Designing a nanobody against a siderophore ferric iron reductase

The target is a Cupriavidus siderophore ferric iron reductase of the AHA_1954 family, possibly one domain of it.

Target sequence: MLANPPDRLDMLLATAARVVPGLDGTIGDGRAWSLARVEDIVPMVRHLGALHPKAGAHYWALRAWGLHIWQPIYVGVIGTHLCRFAADLSALSQRVEAGCISGFRLVPHAPAHDSEEGSLARTARQLSEGWTRLFTEWRDVGPLPLKAAQRLLADCVLDALLAVQRHRSDWDESRMHAAGRYWLDALDLAGESGFLTYHDQAGAARMALDRKGCCLHYRRSDGEMCVTCPRQKLPERLARLAARDGP

Starting nanobody, numbered sequentially along the chain: QVQLQESGGGLVQAGGSLRLSCAVSGSISSIDLIGWYRQAPGKQREFVASIHKAGFIDYRDSVKGRFTISRDNAKNTVYLQMNSLKPEDTAVYYCNAKVFTDGLPPRVEDYWGQGTQVTVSS

Predicted complex (target, then binder):
């Protein structure tokens, strides 16, 4: 059964909100709002600088990059694997208010392709084209190295797949690795992130990101090294991941 | 998590004033962006005003000069002073808080209050 285009998009937004706290959007005719221009994202970087002055400009830029890219990535990945269609991500806009992204909106449209594989290919192409244009404009925002931007984007895609896995009981570890490779290959980001397996304190196998890039979070005055930080040796990461999940 | 409770709504004549309050559970300093949205019957919810924890403020154009957002960190409260009210300002006003997660990759978590009715009669 085919739903009307607004009904499909409503289903996508409801699914996204259920799967990821804070991924809340609306459907509407409003004009596109975007952080695609330097003048739209510079205030966000300045706000991060005011909050975390000792963390440095590389941290501010990288954090702002992550905050900028996550909504279209999660919407695209969730749409592909939990709704089995490709939303038109060019119809997704973000509203910047007080130097922060305050939400997103989808302009009504008819989503392309219902097959999971076709939806993946179309979504990956849209994301690849979009982040390439966005990164070019980022050159005047702050010191964001290309490799760091690529690695955080890859982390975001794979983290969205971890969220999908919680809602796909047919996705075992092998399927997750295959999905991750296919997404990163389609995005020309092969090797920029990955998955690892660890065992929680009860002995259950679990998956986490095998990240390649540091988020620099430890540079904040209130920050700690993240559990998945690649600056940690593997045994330490596994131990911290196991402790995170246990009582 | 974060809980938000609005107060101060009511019925007011055009040209009048109201002050809305949003009480925040926990520490307001953990919230990255807090502010107000409104929704009139049959319309989509729209942005009104916000204040970033670093002090930056933004307003919807139609309320600039009439509305003032402020925060009192000691009382964990955000205020919206609404002056020169017009019938077009009639709506349910919602407090909204955004917390940028420390998770990787970074995300934004939204928290909403239950809303308080503002009715401006002509």
């Amino acid at each position: 059964m085919l739903a009307n285009p607004p009904d499909r998009l409503d289903m996508l937004l409801a699914t996204a909100a259920r799967v990821v706290p804070g991924l809340d959007g609306t459907i509407g005719d409003g004009r596109a709002w975007s952080l695609a221009r330097v003048e739209d994202i510079v205030p966000m970087v300045r706000h991060l600088g005011a909050l975390h002055p000792k963390a440095g400009a590389h941290y501010w830029a990288l954090r702002a990059w992550g905050l900028h890219i996550w909504q279209p990535i999660y919407v695209g990945v969730i749409g592909t694997h939990l709704c089995r269609f490709a939303a038109d991500l060019s119809a997704l806009s973000q509203r910047v208010e007080a130097g922060c992204i305050s939400g997103f909106r989808l302009v009504p449209h008819a989503p392309a392709h219902d097959s999971e594989e076709g939806s993946l290919a179309r979504t990956a192409r849209q994301l690849s084209e979009g982040w390439t244009r966005l990164f070019t404009e980022w050159r005047d925002v702050g010191p964001l190295p290309l490799k760091a931007a690529q690695r955080l984007l890859a982390d975001c895609v794979l983290d969205a797949l971890l969220a999908v896995q919680r809602h796909r009981s047919d996705w075992d570890e092998s399927r997750m690795h295959a999905a991750g490779r296919y997404w990163l290959d389609a995005l020309d980001l092969a090797g920029e992130s990955g998955f690892l397996t660890y065992h929680d304190q009860a002995g259950a196998a679990r998956m986490a990101l095998d990240r390649k890039g540091c988020c620099l979070h430890y540079r904040r005055s209130d920050g700690e090294m993240c559990v998945t930080c690649p600056r940690q040796k593997l045994p330490e990461r596994l131990a911290r991941l196991a402790a995170r999940d246990g009582p | 998590q974060v809980q938000l409770q609005e107060s101060g709504g009511g019925l007011v004549q055009a040209g009048g004033s109201l002050r809305l309050s949003c009480a925040v559970s926990g520490s307001i300093s953990s919230i990255d962006l807090i502010g107000w949205y409104r929704q009139a019957p049959g319309k989509q919810r729209e942005f009104v005003a916000s204040i970033h924890k670093a002090g930056f403020i933004d307003y919807r154009d139609s309320v600039k000069g009439r509305f003032t957002i402020s925060r009192d960190n000691a009382k964990n409260t955000v205020y919206l002073q609404m002056n020169s009210l017009k019938p077009e300002d009639t709506a349910v006003y919602y407090c909204n808080a955004k917390v940028f997660t420390d998770g990787l990759p970074p995300r934004v978590e939204d928290y909403w209050g239950q809303g308080t009715q503002v009715t401006v009669s002509s």

All structures and outcomes here are computed predictions, and binding has not been measured.

We begin with two mutations in the nanobody's CDR3, glycine 103 to proline and proline 105 to glycine. This variant underperforms the starting design in silico by a wide margin. Originally, Gly103 grazes the target's Arg63, and Pro105 rests against target Asp155, Cys156 and Asp159. The variant has no reliable pose. Moving the rigid proline may distort the loop, and the starting design remains the incumbent.

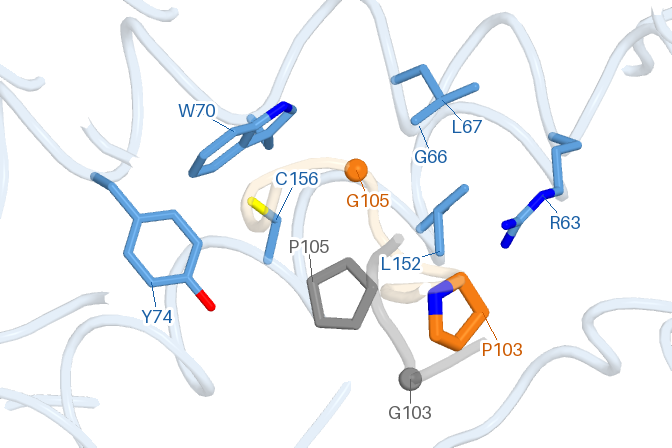
Glycine 103 to proline and proline 105 to glycine, laid onto the earlier pose near target Arg63, Trp70 and Cys156, with old side chains gray, new ones orange and target residues blue. Only one of the repeated predictions is pictured each time, with dashes for its possible hydrogen bonds; the discussion ignores those that don't recur across predictions.

Changing alanine 54 to valine in CDR2 and proline 105 to alanine outperforms the incumbent in silico. The larger Val54 keeps target Leu51 and also reaches Ala50, plausibly covering more nonpolar surface. Position 105 leaves the aspartates for the target's aromatic Trp70 and Tyr74. Elsewhere, the nanobody gains hydrogen bonds to target His47 and Glu97 but loses one to Arg63, along with some packing. Both mutations carry forward, their separate contributions unknown.

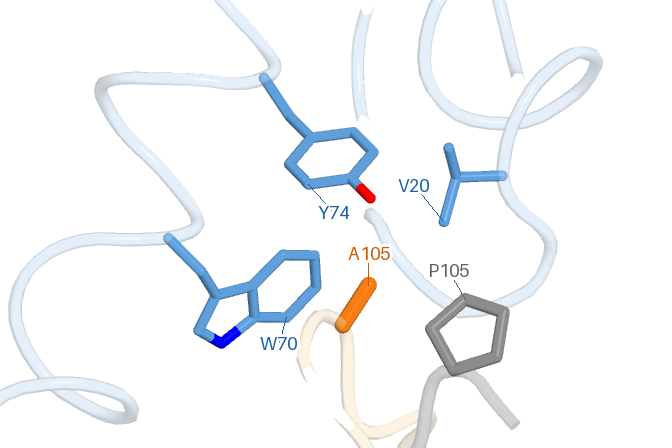
Proline 105 to alanine near target Val20, Trp70 and Tyr74, with the earlier binder laid onto the variant's pose.

With leucine 33 to phenylalanine in CDR1 and isoleucine 57 to leucine in CDR2, the design badly underperforms in silico. Leu33 lies against target Cys100 in the incumbent, while Ile57 only brushes target Ala98. The variant cannot be placed confidently, perhaps because an aromatic ring fits poorly where leucine sits.

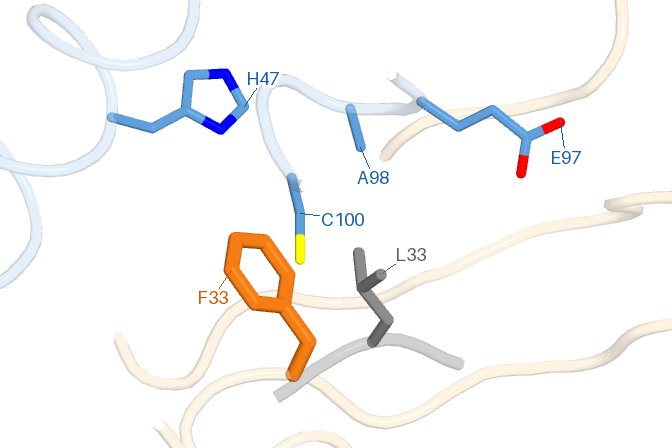
Leucine 33 to phenylalanine beside target His47, Glu97, Ala98 and Cys100.

Next come histidine 52 to serine in CDR2 and threonine 101 to glycine in CDR3. The variant greatly outperforms the incumbent in silico. Ser52 preserves histidine's hydrogen bond and packing with target His47 but gives up Leu51. The nanobody's Lys53 now meets that leucine, and its Val54 reaches His47, suggesting that a smaller residue lets CDR2 settle against the helix. Position 101 skims target Arg63 before and after, so contacts reveal little about glycine's share. This becomes the incumbent.

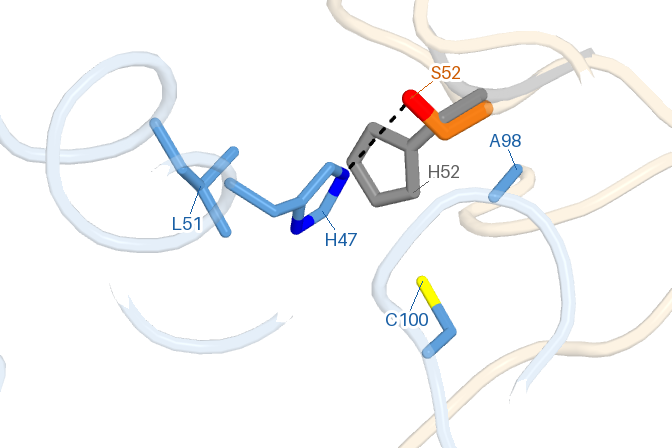
Histidine 52 to serine beside target His47, Leu51, Ala98 and Cys100.

Phenylalanine 56 to tyrosine in CDR2, paired with leucine 104 to isoleucine in CDR3, underperforms in silico. Phe56 contacts target Arg46, His47, Ala50 and Ala98; tyrosine adds a hydrogen bond to the Arg46 backbone but loses Ala50. Ile104 retains target Asp155 and Asp159 while trading Leu152 for Cys156. The new bond may not repay the lost nonpolar packing.

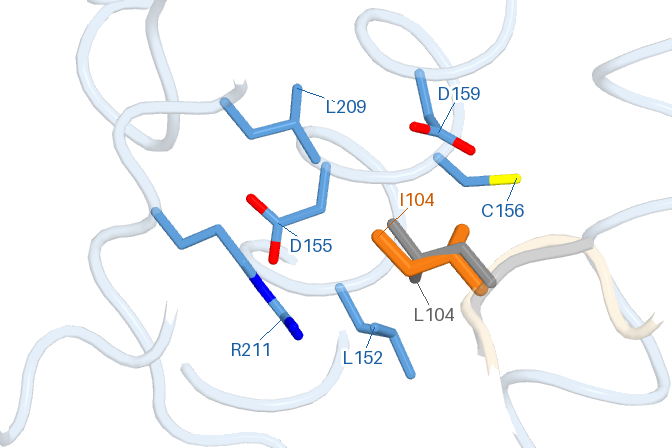
Leucine 104 to isoleucine among target Leu152, Asp155, Cys156 and Asp159.

Mutating serine 50 to asparagine and phenylalanine 56 to lysine, both in CDR2, makes the design underperform severely in silico. In the incumbent, Ser50 is only in glancing contact with target Glu97 and Ala98. No dependable pose emerges for the variant. Lysine removes the broad ring at 56 and could bring positive charge near target Arg46, though asparagine may also contribute.

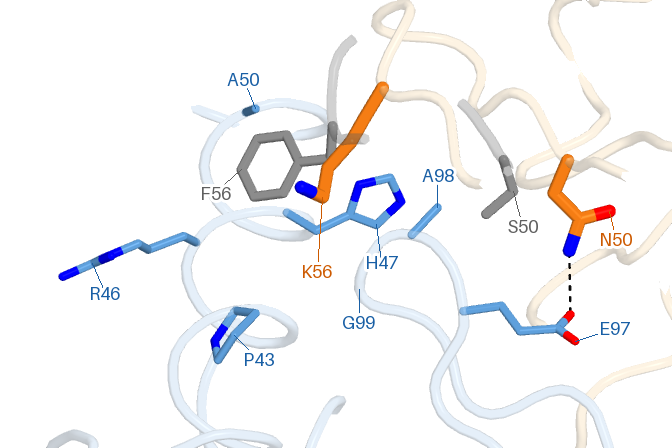
Serine 50 to asparagine and phenylalanine 56 to lysine near target Arg46, His47, Glu97 and Ala98.

Serine 50 to alanine with aspartate 58 to threonine, again in CDR2, performs about level with the incumbent in silico. Ala50 stays marginal, just reaching target Ala98. Thr58 keeps aspartate's hydrogen bond to the Ala98 backbone and shifts its packing from Ala98 to target Glu97. Neither the hydroxyl at 50 nor the charge at 58 appears essential. The incumbent stays.

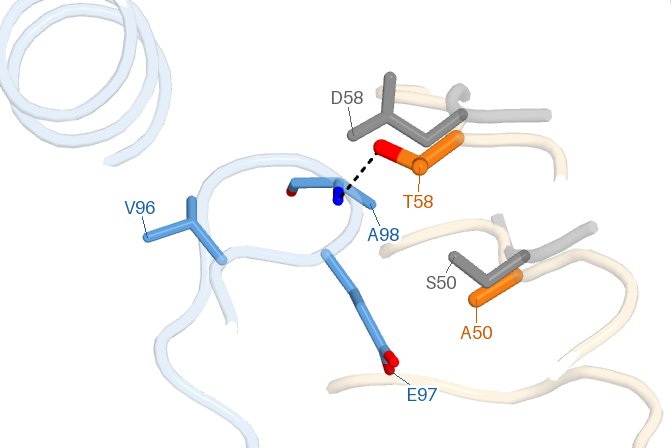
Serine 50 to alanine and aspartate 58 to threonine beside target Val96, Glu97 and Ala98.

Consider leucine 33 to methionine with proline 106 to glutamine in CDR3. In silico, this pair underperforms heavily. The incumbent sets Leu33 against target Cys100 and Pro106 against target Trp70, whereas the variant's placement is uncertain. Proline rings often pack well on tryptophan, and two more flexible side chains may hold these sites less well.

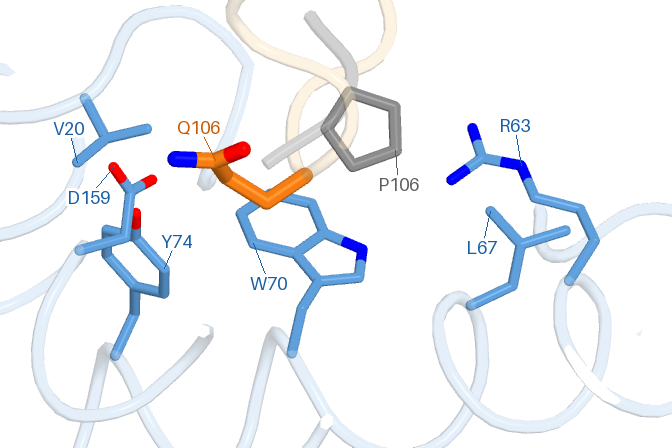
Proline 106 to glutamine, laid onto the earlier pose near target Leu67, Trp70 and Tyr74.

Reverting serine 52 to histidine and valine 54 to alanine underperforms sharply in silico. His52 still hydrogen bonds to target His47 and adds contacts with Leu51 and Cys100, but Ala54 loses His47 and Ala50, keeping only Leu51. Because the nanobody's Gly101 and Ala105 are unchanged, this isolates the value of Ser52 and Val54 as a pair. Bulk seems better placed at 54 than at 52.

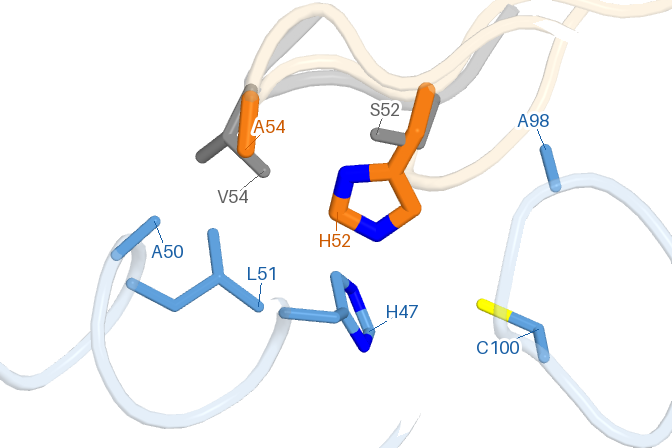
Serine 52 to histidine and valine 54 to alanine beside target His47, Ala50, Leu51 and Cys100.

A variant carrying serine 50 to tryptophan and, in CDR3, lysine 98 to tryptophan strongly underperforms in silico. Trp50 presses on target His47 and Ala98, while Trp98 extends lysine's contact with target Ser102 to Glu97, Ala98 and Cys100. The pose shifts, however. Despite other new contacts, the nanobody's Leu33 leaves Cys100, and its framework Tyr37 and Phe47 lose Glu97. The large rings seem to displace an existing fit.

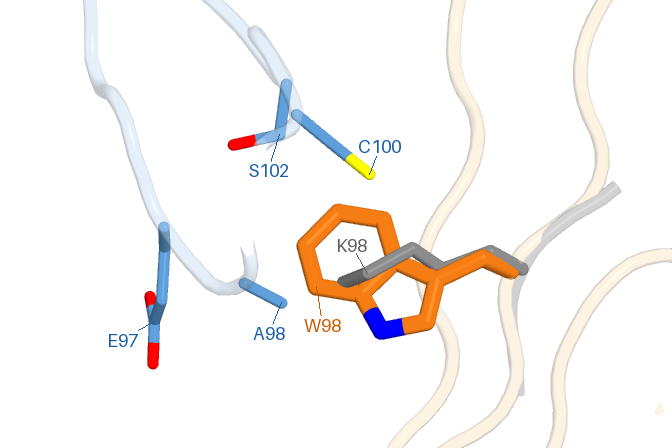
Lysine 98 to tryptophan near target Glu97, Ala98, Cys100 and Ser102, with the earlier binder laid onto the variant's pose.

Now take leucine 104 to lysine and proline 106 to phenylalanine. The result underperforms the incumbent by far in silico. Lys104 forms a salt bridge with target Asp159 but abandons Leu152 and Asp155. Phe106 keeps target Trp70 and spreads to residues including Tyr74, Leu152 and Cys156. These contacts belong to a different pose, so they probably come at the expense of the incumbent's arrangement.

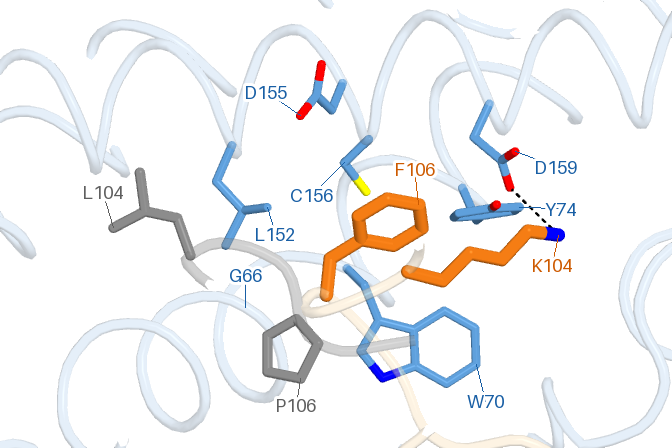
Leucine 104 to lysine and proline 106 to phenylalanine near target Trp70, Tyr74, Leu152 and Asp159, with the earlier binder laid onto the variant's pose.

When leucine 33 to alanine accompanies phenylalanine 56 to valine, the design underperforms drastically in silico. No trustworthy pose is found. Both mutations shrink nonpolar side chains, plausibly leaving gaps at target Cys100 and across the Arg46, His47, Ala50 and Ala98 patch.

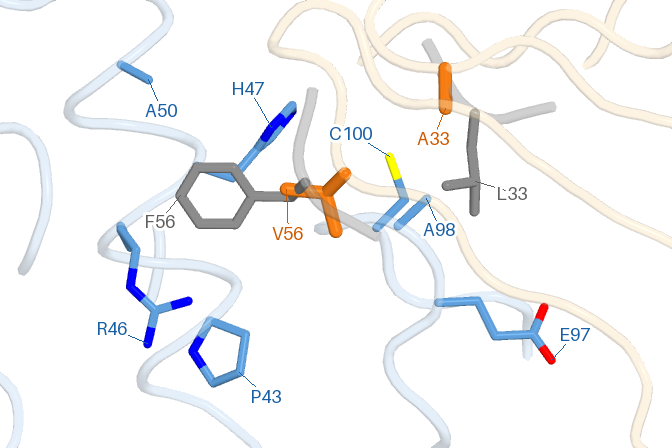
Leucine 33 to alanine and phenylalanine 56 to valine near target Arg46, His47, Ala98 and Cys100.

Glycine 101 to methionine together with alanine 105 to proline underperforms in silico. Met101 hardly reaches target Arg63, just like glycine, and Pro105 contacts target Trp70 and Tyr74, just like alanine. The nanobody's Arg107 does lose target Pro21. Restricted loop flexibility is a possible cause, but the contacts explain little.

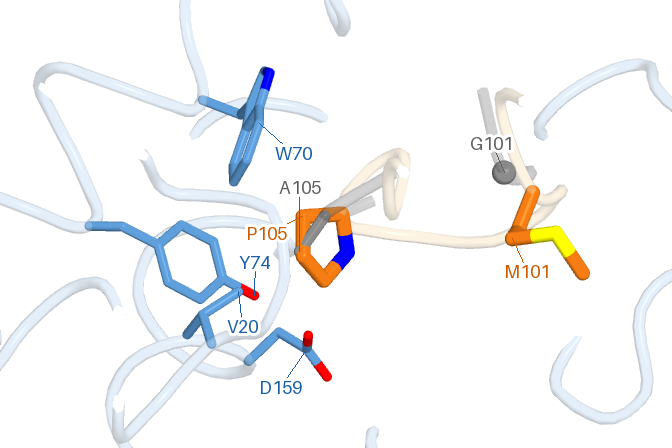
Glycine 101 to methionine and alanine 105 to proline, with target Val20, Trp70, Tyr74 and Asp159.

Combining phenylalanine 56 to asparagine with leucine 104 to valine yields a variant that substantially underperforms in silico. Asn56 hydrogen bonds to target His47 and keeps Ala98 but loses Arg46 and Ala50, while the nanobody's Ser52 loses His47 altogether. Val104 touches target Cys156 and Asp159, giving up Leu152 and Asp155, and the nanobody's Arg107 leaves target Pro21. A new hydrogen bond again seems a poor exchange for packing.

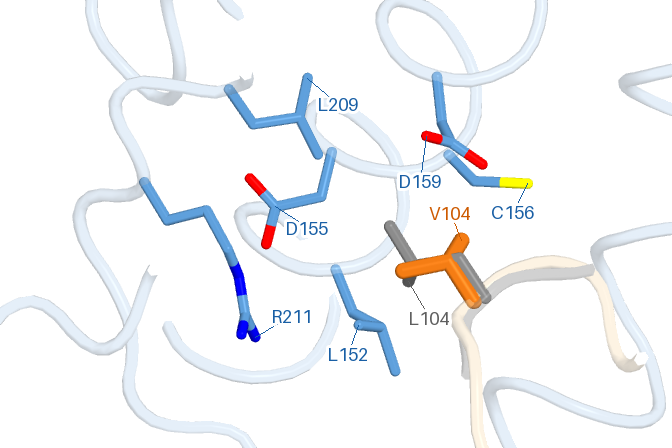
Leucine 104 to valine among target Leu152, Asp155, Cys156 and Asp159.

The best design overall therefore differs from the start by Ser52, Val54, Gly101 and Ala105. It far outperforms the starting nanobody in silico, with a confidently predicted interface.

Final sequence: QVQLQESGGGLVQAGGSLRLSCAVSGSISSIDLIGWYRQAPGKQREFVASISKVGFIDYRDSVKGRFTISRDNAKNTVYLQMNSLKPEDTAVYYCNAKVFGDGLAPRVEDYWGQGTQVTVSS

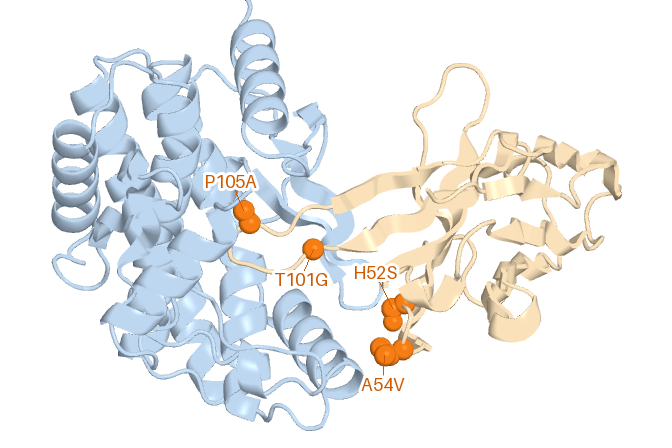
The final complex, with the target pale blue, the nanobody pale orange and side chains that differ from the start as orange spheres.

Because mutations come in pairs, preferences at single positions are inferences. Along the target helix bearing Arg46, His47, Ala50 and Leu51, the predictions favor a small hydrogen-bonding residue at nanobody position 52, valine at 54 and phenylalanine at 56. Beside it, they favor leucine at 33 against target Cys100, Tyr37 and Phe47 against target Glu97, and a side chain at 58 that can hydrogen bond to the target's Ala98 backbone. Serine or alanine suits position 50.

In CDR3, the predictions favor glycine at 101 and 103, leucine at 104 reaching target Leu152, and compact Ala105 and Pro106 against target Trp70. The nanobody's Asp102 forms a salt bridge with target Arg220, though its importance is untested. The changes to avoid are large rings at 50 and 98, added prolines in CDR3, and polar or charged replacements at 56, 104 and 106, even where they offer a new hydrogen bond or salt bridge.